# Editing a minibinder against the N-acyltransferase YncA

Target, YncA from Acetobacteraceae: MADTASLLIRDATDADIPAIVEIVNHAIRNSTSMWETHETTIAARLEWLHSSQASGFPVLVAETPDGHVAGYSSWKTFRPFSGYRHTVEHSLYIAPAYKRRGIGSALLQALCDRAKTEGVHVMIAGITSTNIASRKLHERFGFQHGGLLPECGTKYGRWMDLLFLYRIMSVS

Starting binder, 66 residues: NIWEEAFDRFMARVEELAGGDEELVEQAYDMVVDEGAYISDDLNREETEQFFADALERTRAILAAR

Computed backbone of the complex, before any changes:
Amino acid sequence: MADTASLLIRDATDADIPAIVEIVNHAIRNSTSMWETHETTIAARLEWLHSSQASGFPVLVAETPDGHVAGYSSWKTFRPFSGYRHTVEHSLYIAPAYKRRGIGSALLQALCDRAKTEGVHVMIAGITSTNIASRKLHERFGFQHGGLLPECGTKYGRWMDLLFLYRIMSVS
Amino acid sequence: NIWEEAFDRFMARVEELAGGDEELVEQAYDMVVDEGAYISDDLNREETEQFFADALERTRAILAAR
């Protein structure tokens, strides 16, 4: 059974940034979940947090009872043209020590709840096509197949396919 | 895909254990899907097999506690 019963999902503050930087840099170094090779910094992620929040884009953290940040989630506008203003693309990342504890589901649920409250019409996930578990997780949250874009990303000398999943939030 | 094949075998074993208890089947499904979503692309074959072996033991423990 996952230990999510005592988990606190809340908006991030500046104090959370060192933990977020470690989560991001671990993913950059060690996984195909983030198609980036250049590590980030505290300064860059502070600016990202402030810019995100000023734009009305949530950054949520999962905090354990002993005060550790287990993961974070966020969204941004899917594309810049004004017609996309009701469509967001979300992401979430889990600290390595917490990946086997159901934190991802808690963060995704909280983000979906926030999207409904804020009147988001469509949520979009872009995932590595080989991540079958992430596809199944999103399907459990009502996301549907949006399309496969072959070979549009690269990491570790390999071409990677982007799988889009989407959910129309006004449909129960 | 190695993870998906292992997942399919795991679910077949869970359905045998559950004997029609759909709630147990759904709980096992949710457990591995949630945990796998943030690690599955990082696991090799041996690690994937261990992931599902551990999940099966946890499913058996849930069943035994009922």
């Amino acid at each position: 059974m996952a230990d999510t019963a005592s988990l606190l999902i809340r908006d991030a503050t500046d104090a959370d940034i060192p933990a977020i930087v470690e989560i991001v840099n671990h993913a950059i170094r060690n996984s195909t979940s983030m198609w980036e090779t250049h590590e980030t910094t505290i300064a860059a992620r502070l600016e990202w947090l402030h810019s995100s929040q000023a734009s009305g884009f949530p950054v949520l953290v999962a905090e354990t009872p002993d005060g550790h940040v287990a993961g974070y989630s966020s969204w941004k506008t899917f594309r810049p043209f004004s017609g996309y203003r009701h469509t967001v693309e979300h992401s979430l990342y889990i600290a390595p020590a917490y990946k086997r504890r159901g934190i991802g589901s808690a963060l995704l649920q909280a983000l979906c709840d926030r999207a409904k409250t804020e009147g988001v019409h469509v949520m979009i996930a872009g995932i590595t096509s080989t991540n079958i578990a992430s596809r199944k997780l999103h399907e459990r949250f009502g996301f549907q197949h949006g399309g496969l874009l072959p070979e549009c990303g690269t990491k570790y000398g390999r071409w990677m396919d982007l799988l889009f999943l989407y959910r129309i939030m006004s449909v129960s | 895909n190695i993870w998906e094949e292992a997942f399919d075998r795991f679910m077949a074993r869970v359905e045998e254990l559950a004997g029609g208890d759909e709630e147990l089947v759904e709980q096992a499904y949710d457990m591995v899907v949630d945990e796998g979503a943030y690690i599955s692309d990082d696991l090799n074959r041996e690690e994937t097999e261990q992931f599902f072996a551990d999940a099966l033991e946890r499913t058996r423990a849930i069943l035994a506690a009922r």

The site comprised the target helix carrying I132 to R140, strand residues L92 to I94, and loops around S31, K99 and T130. The binder met it mainly through helix 1, helix 2 and the loop after helix 2. Nothing was measured: all structures and binding outcomes were computational, predicted by a model.

Each design was made from, and compared with, the best so far, called the incumbent. Residues below belong to the binder unless marked as the target's.

## E4W

E4W, in helix 1, made the design far less likely to bind, by the model. E4 had rested against target I132 and formed a salt bridge with target R135. With tryptophan, no reliable complex emerged, plausibly because a bulky neutral ring cannot replace that charge pair.

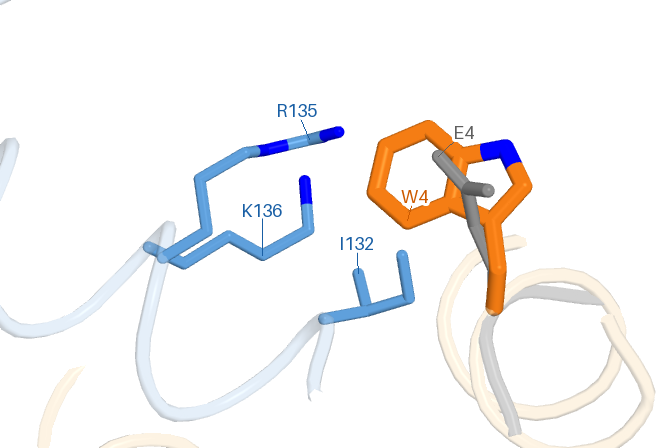
E4W laid onto the earlier pose near target I132, R135 and K136, with the old side chain gray, the new orange and target residues blue. The close-ups each come from a single predicted structure, whose polar contacts are dashed; the text counts only contacts that most of the models share.

## V33D, D41Q and D42Q

With V33D, D41Q and D42Q, predicted binding became much less likely. V33, in helix 2, had touched target K136 and L137; in the loop, D41 had hydrogen-bonded to target T130 and N131, and D42 had paired with target K99. The binder's placement became uncertain. Charge beside a leucine may have been costly, but no edit was isolated.

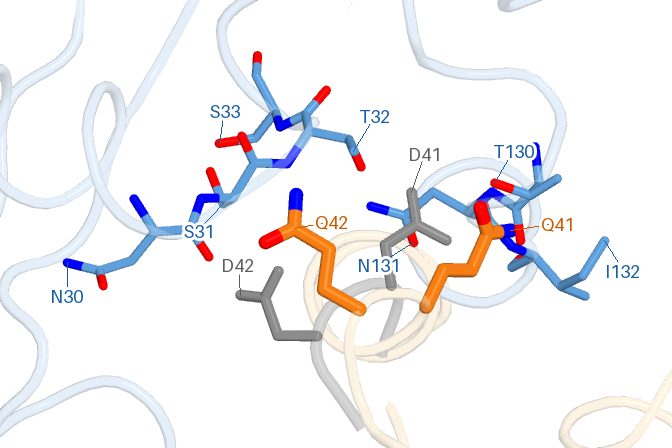
D41Q and D42Q laid onto the earlier pose near target S31, T130 and N131.

## I39S and D41S

The loop edits I39S and D41S gave a design more likely to bind, by the model, and it became the incumbent. Position 39 let go of target K99. S41 stayed against target T130 and N131 but hydrogen-bonded to target T32 instead, and D42 gained bonds to that threonine's side chain and backbone. Smaller side chains may have let the loop settle there.

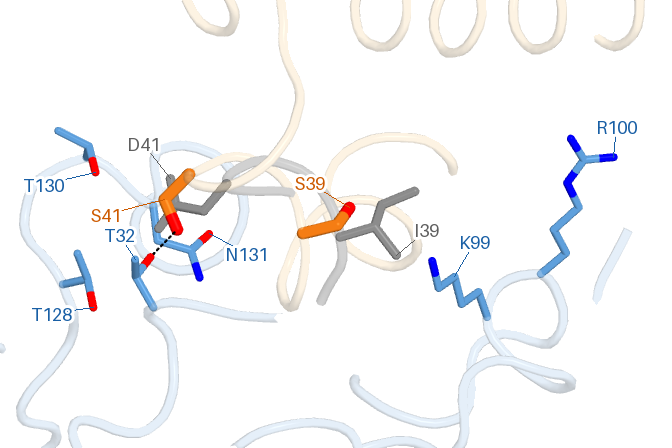
I39S and D41S with target T32, K99, T130 and N131.

## E35D, A37S and D42E

The model judged E35D, A37S and D42E together far less likely to bind. D35 touched target K99 as well as R100, S37 lost alanine's contact with target S134, and E42 kept its bonds to target T32. However, S41 lost its own bond there, and D54 its salt bridge to target R100, suggesting that even conservative edits disturbed the fit.

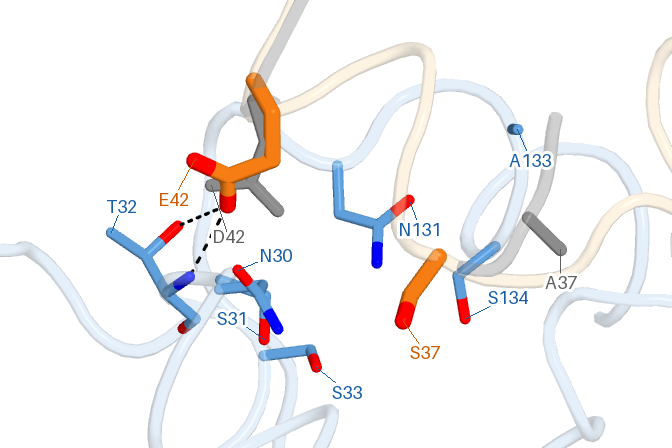
A37S and D42E with target S31, T32, N131 and S134.

## V33F and D42H

V33F with D42H sharply lowered the modelled likelihood of binding. V33 had fitted against target K136 and L137, and D42 had bonded to target T32; the variant had no dependable pose. Crowding by phenylalanine, loss of the carboxylate, or both could account for this.

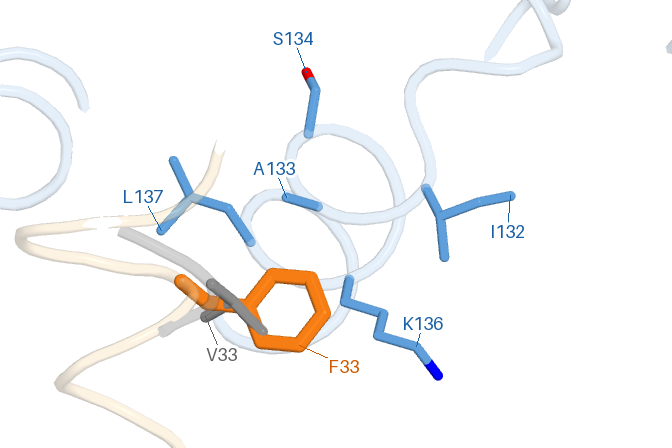
V33F laid onto the earlier pose near target A133, K136 and L137.

## E35F and Y38N

The design carrying E35F and Y38N was predicted less likely to bind. F35 lay against target K99 and R100, without glutamate's complementary charge. N38 bonded to the backbone of target I94, giving up tyrosine's packing against target I94 and K99 and its bond to the latter's backbone. Either exchange could have been responsible.

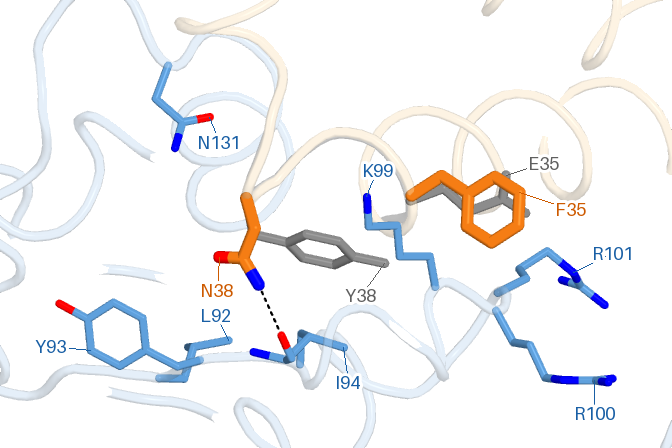
E35F and Y38N with target I94, K99 and R100.

## N1Q, F7L and S41D

After N1Q, F7L and S41D, binding was far less likely, by the model. Q1 only grazed target I132, where N1 had packed, while L7 still met target K136. D41 kept the bond to target T32 but left target T130, and neighbouring S40 lost its bonds to the backbone of target I132 and A133. The loop may have been less well seated.

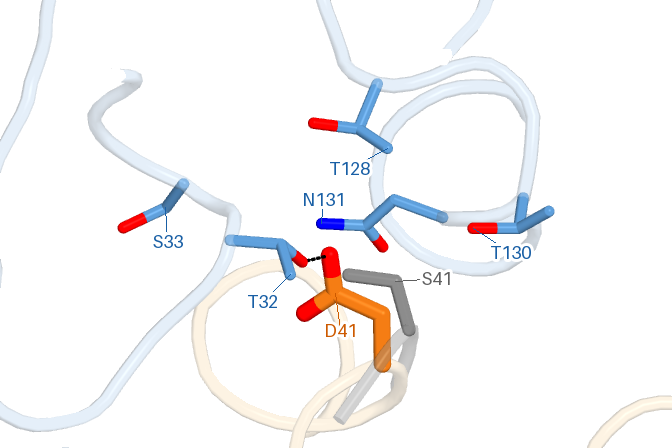
S41D with target T32, T130 and N131.

## E4V and E35V

E4V and E35V left the design much less likely to bind in the prediction. The glutamates had faced target R135 and R100, respectively, and without them the binder could not be placed reliably. Short, neutral valines presumably suited these arginines poorly.

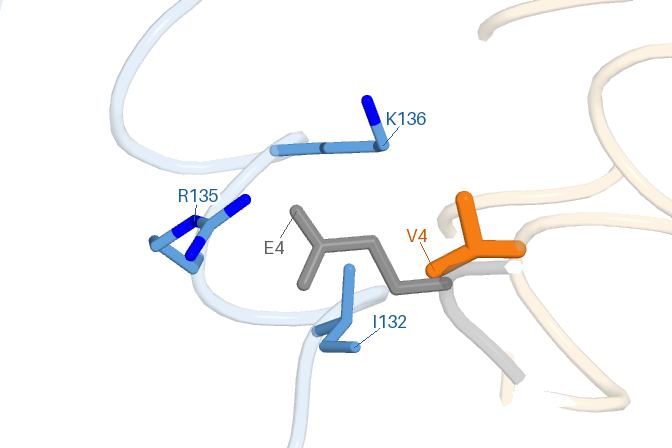
E4V with target I132, R135 and K136.

## Q27R

Q27R, in helix 2, left the design about as likely to bind, by the model. Q27 had no consistent partner, and R27 reached only target M1, a chain end that probably offered little anchorage. The incumbent stayed.

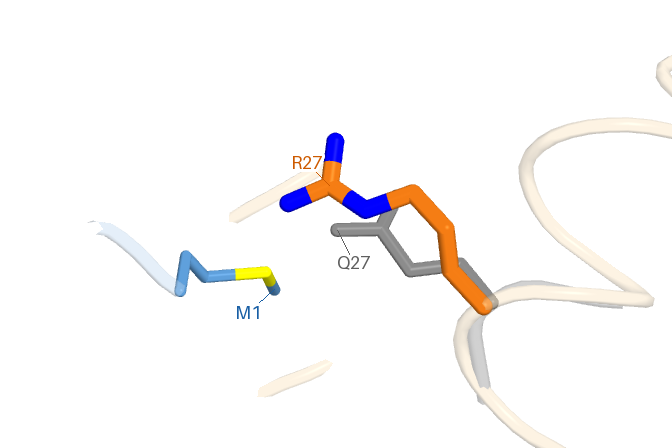
Q27R with target M1.

## A37F

A37F, at the end of helix 2, made predicted binding less likely. The ring added target L92, I94 and L137 to alanine's contact with target S134, and the backbone bond to target N131 survived. Yet Y38 shifted away from target K99, D34 lost its bond to the backbone of target S105, and D54 parted from target R100. These disturbances apparently outweighed the added hydrophobic packing.

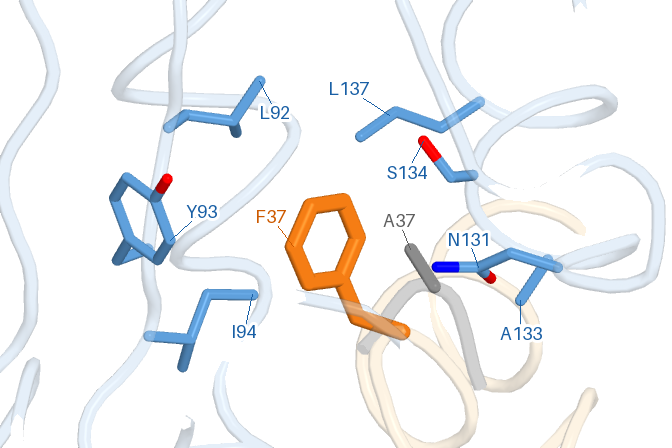
A37F with target L92, I94, S134 and L137.

## E4Q, E35P and D54F

Combining E4Q, E35P and D54F made binding far less likely, by the model. The edits removed acids facing target R135 and R100, and no trustworthy pose remained. Proline may also have distorted helix 2, though the effects could not be separated.

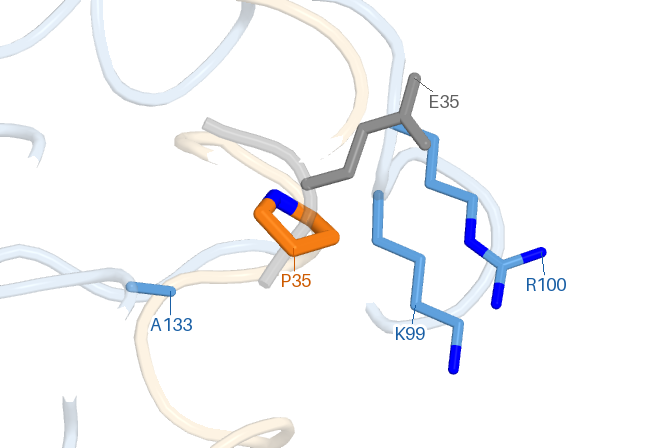
E35P with target K99, R100 and A133.

## Y38Q

With Y38Q alone, the model found the design more likely to bind, making it the incumbent. Tyrosine had lain against target I94 and K99; glutamine lay against target Y93 and I94 and hydrogen-bonded to the backbone of target L92 and I94. An amide can both donate and accept hydrogen bonds, which probably suited this strand edge. The shorter asparagine, tried with E35F, had bonded only to target I94.

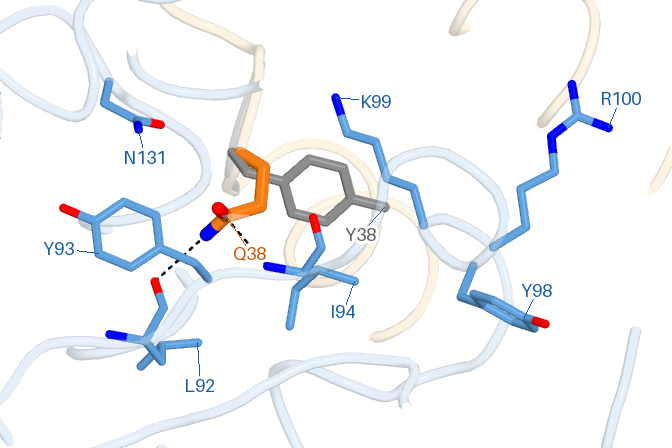
Y38Q with target L92, Y93, I94 and K99.

## E4Q, F7L and D42A

E4Q, F7L and D42A produced a design computed to be far less likely to bind. The original residues had engaged target R135, K136 and T32, respectively, and the variant found no convincing position. Glutamine cannot form a salt bridge, nor alanine a side-chain hydrogen bond, so separate anchors may have failed together.

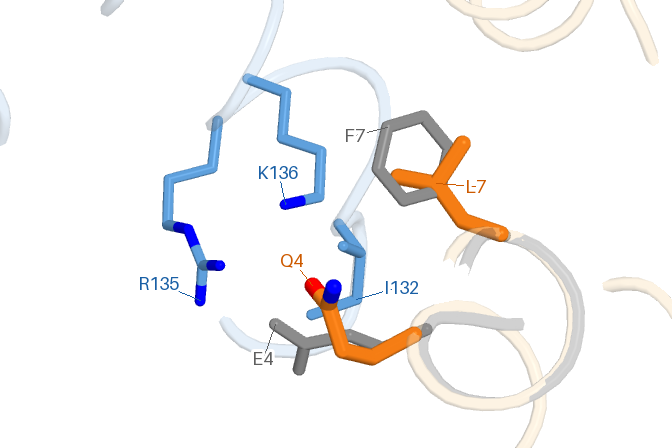
E4Q and F7L laid onto the earlier pose near target I132, R135 and K136.

## A37G and D54E

The predicted chance of binding fell steeply with A37G and D54E. E54, in helix 3, preserved the salt bridge to target R100, although E35 lost contact with that arginine. G37 kept its backbone bond to target N131 but no longer touched target S134, and Q38 lost packing against target I94. Glycine's flexibility may have loosened the helix end.

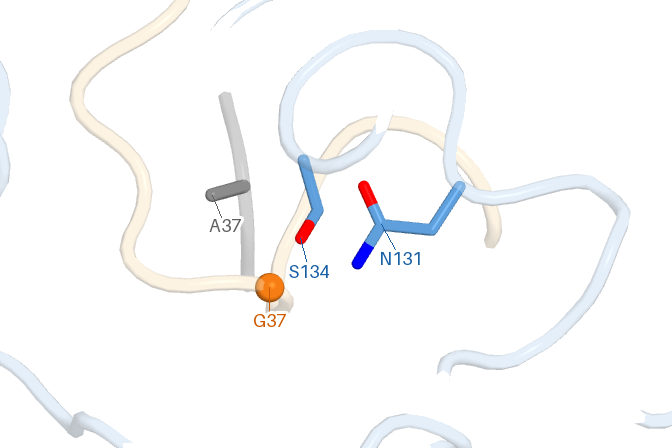
A37G near target N131 and S134, with the old binder laid onto the new pose.

## D30N, Q38Y and S41D

D30N, together with the reversions Q38Y and S41D, was far less likely to bind, by the model. At position 30, a salt bridge to target R140 became a hydrogen bond. Y38 gave up the bonds to the target strand, and D41 lost contact with target T130. Undoing earlier gains probably contributed, leaving the cost of D30N unclear.

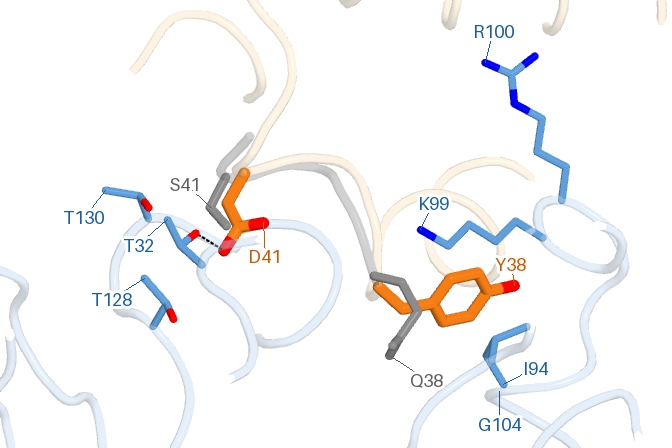
Q38Y and S41D with target T32, I94, K99 and T130.

## V33I and E35I

The model rated the design with V33I and E35I less likely to bind. I33 retained valine's contacts and added target R140. I35 merely brushed target R100, where glutamate had packed, and D54 lost its salt bridge there. The contacts pointed toward position 35, without isolating it.

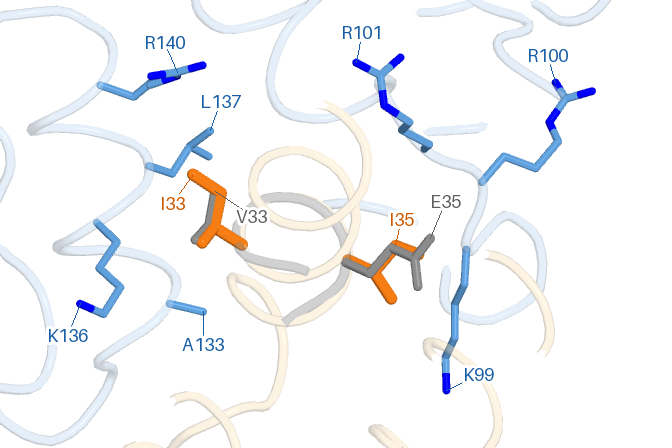
V33I and E35I with target R100, K136, L137 and R140.

## D30Q

D30Q on its own lowered the predicted likelihood of binding. The salt bridge to target R140 gave way to a hydrogen bond with target S105, and D34 lost its bond to the backbone of target G102. A neutral amide seemed a poor substitute for the charge.

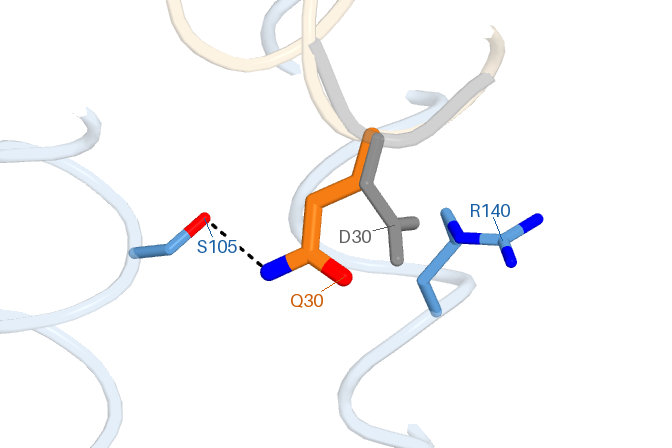
D30Q with target S105 and R140.

## E26D, Q27R and A37F

E26D, Q27R and A37F together made the design more likely to bind, by the model, and all were kept. D26 maintained the salt bridge to target R140, while R27, like Q27, had no lasting partner. F37 reached beyond target S134 to L92, I94, G104, A133 and L137, although Q38 lost packing against target I94. A37F had been unfavorable beside Y38, so the slimmer Q38 may have made room for the ring; the accompanying edits could also have contributed.

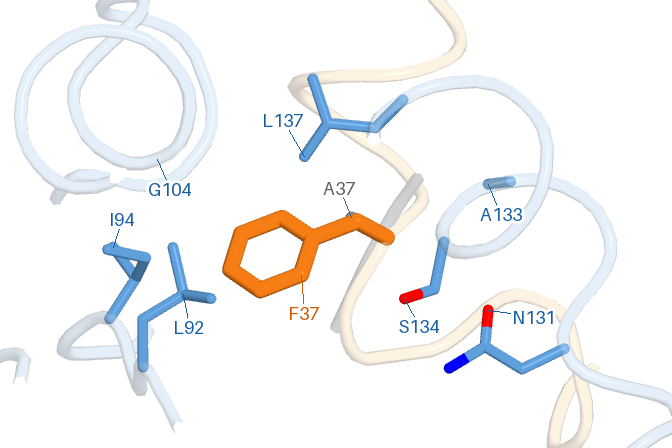
A37F with target L92, I94, G104, A133, S134 and L137.

## The resulting design

The best design carried E26D, Q27R, A37F, Y38Q, I39S and D41S. By the model, it was far more likely to bind than the start, and its interface was predicted with confidence.

Final sequence: NIWEEAFDRFMARVEELAGGDEELVDRAYDMVVDEGFQSSSDLNREETEQFFADALERTRAILAAR

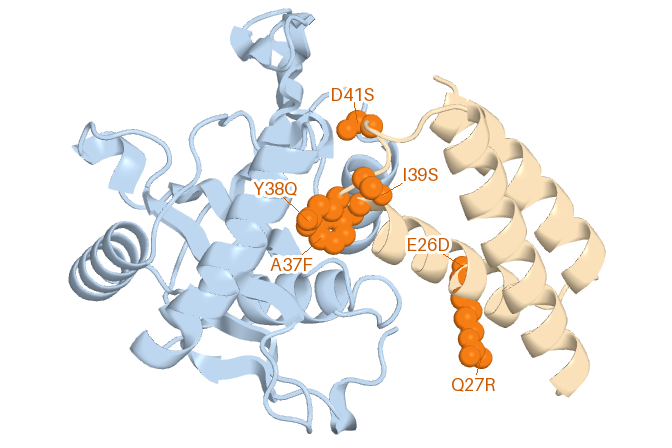
The final complex, with the target pale blue, the binder pale orange and side chains that differ from the start as orange spheres.

## What YncA wants from a binder

The predictions favored acids facing the target's arginines: E4 at target R135, D26 and D30 at target R140, and E35 and D54 at target R100. Single edits supported this at positions 4 and 30. W3, Y29 and D34 also carried contacts but were never varied.

At the centre, the model favored a compact hydrophobic V33, glutamine at 38 to bond with the target strand, and phenylalanine at 37 against target L92, I94 and L137, though not beside Y38. In the loop, it preferred serines at 39 and 41, introduced together, with D42 bonding to target T32.

The predictions argued against neutralizing the interface acids, or gaining packing at the expense of established polar contacts. Designs that replaced V33, E35 or D42, restored D41, or put glycine or serine at 37 also fared worse, although each of those edits was tested only alongside others.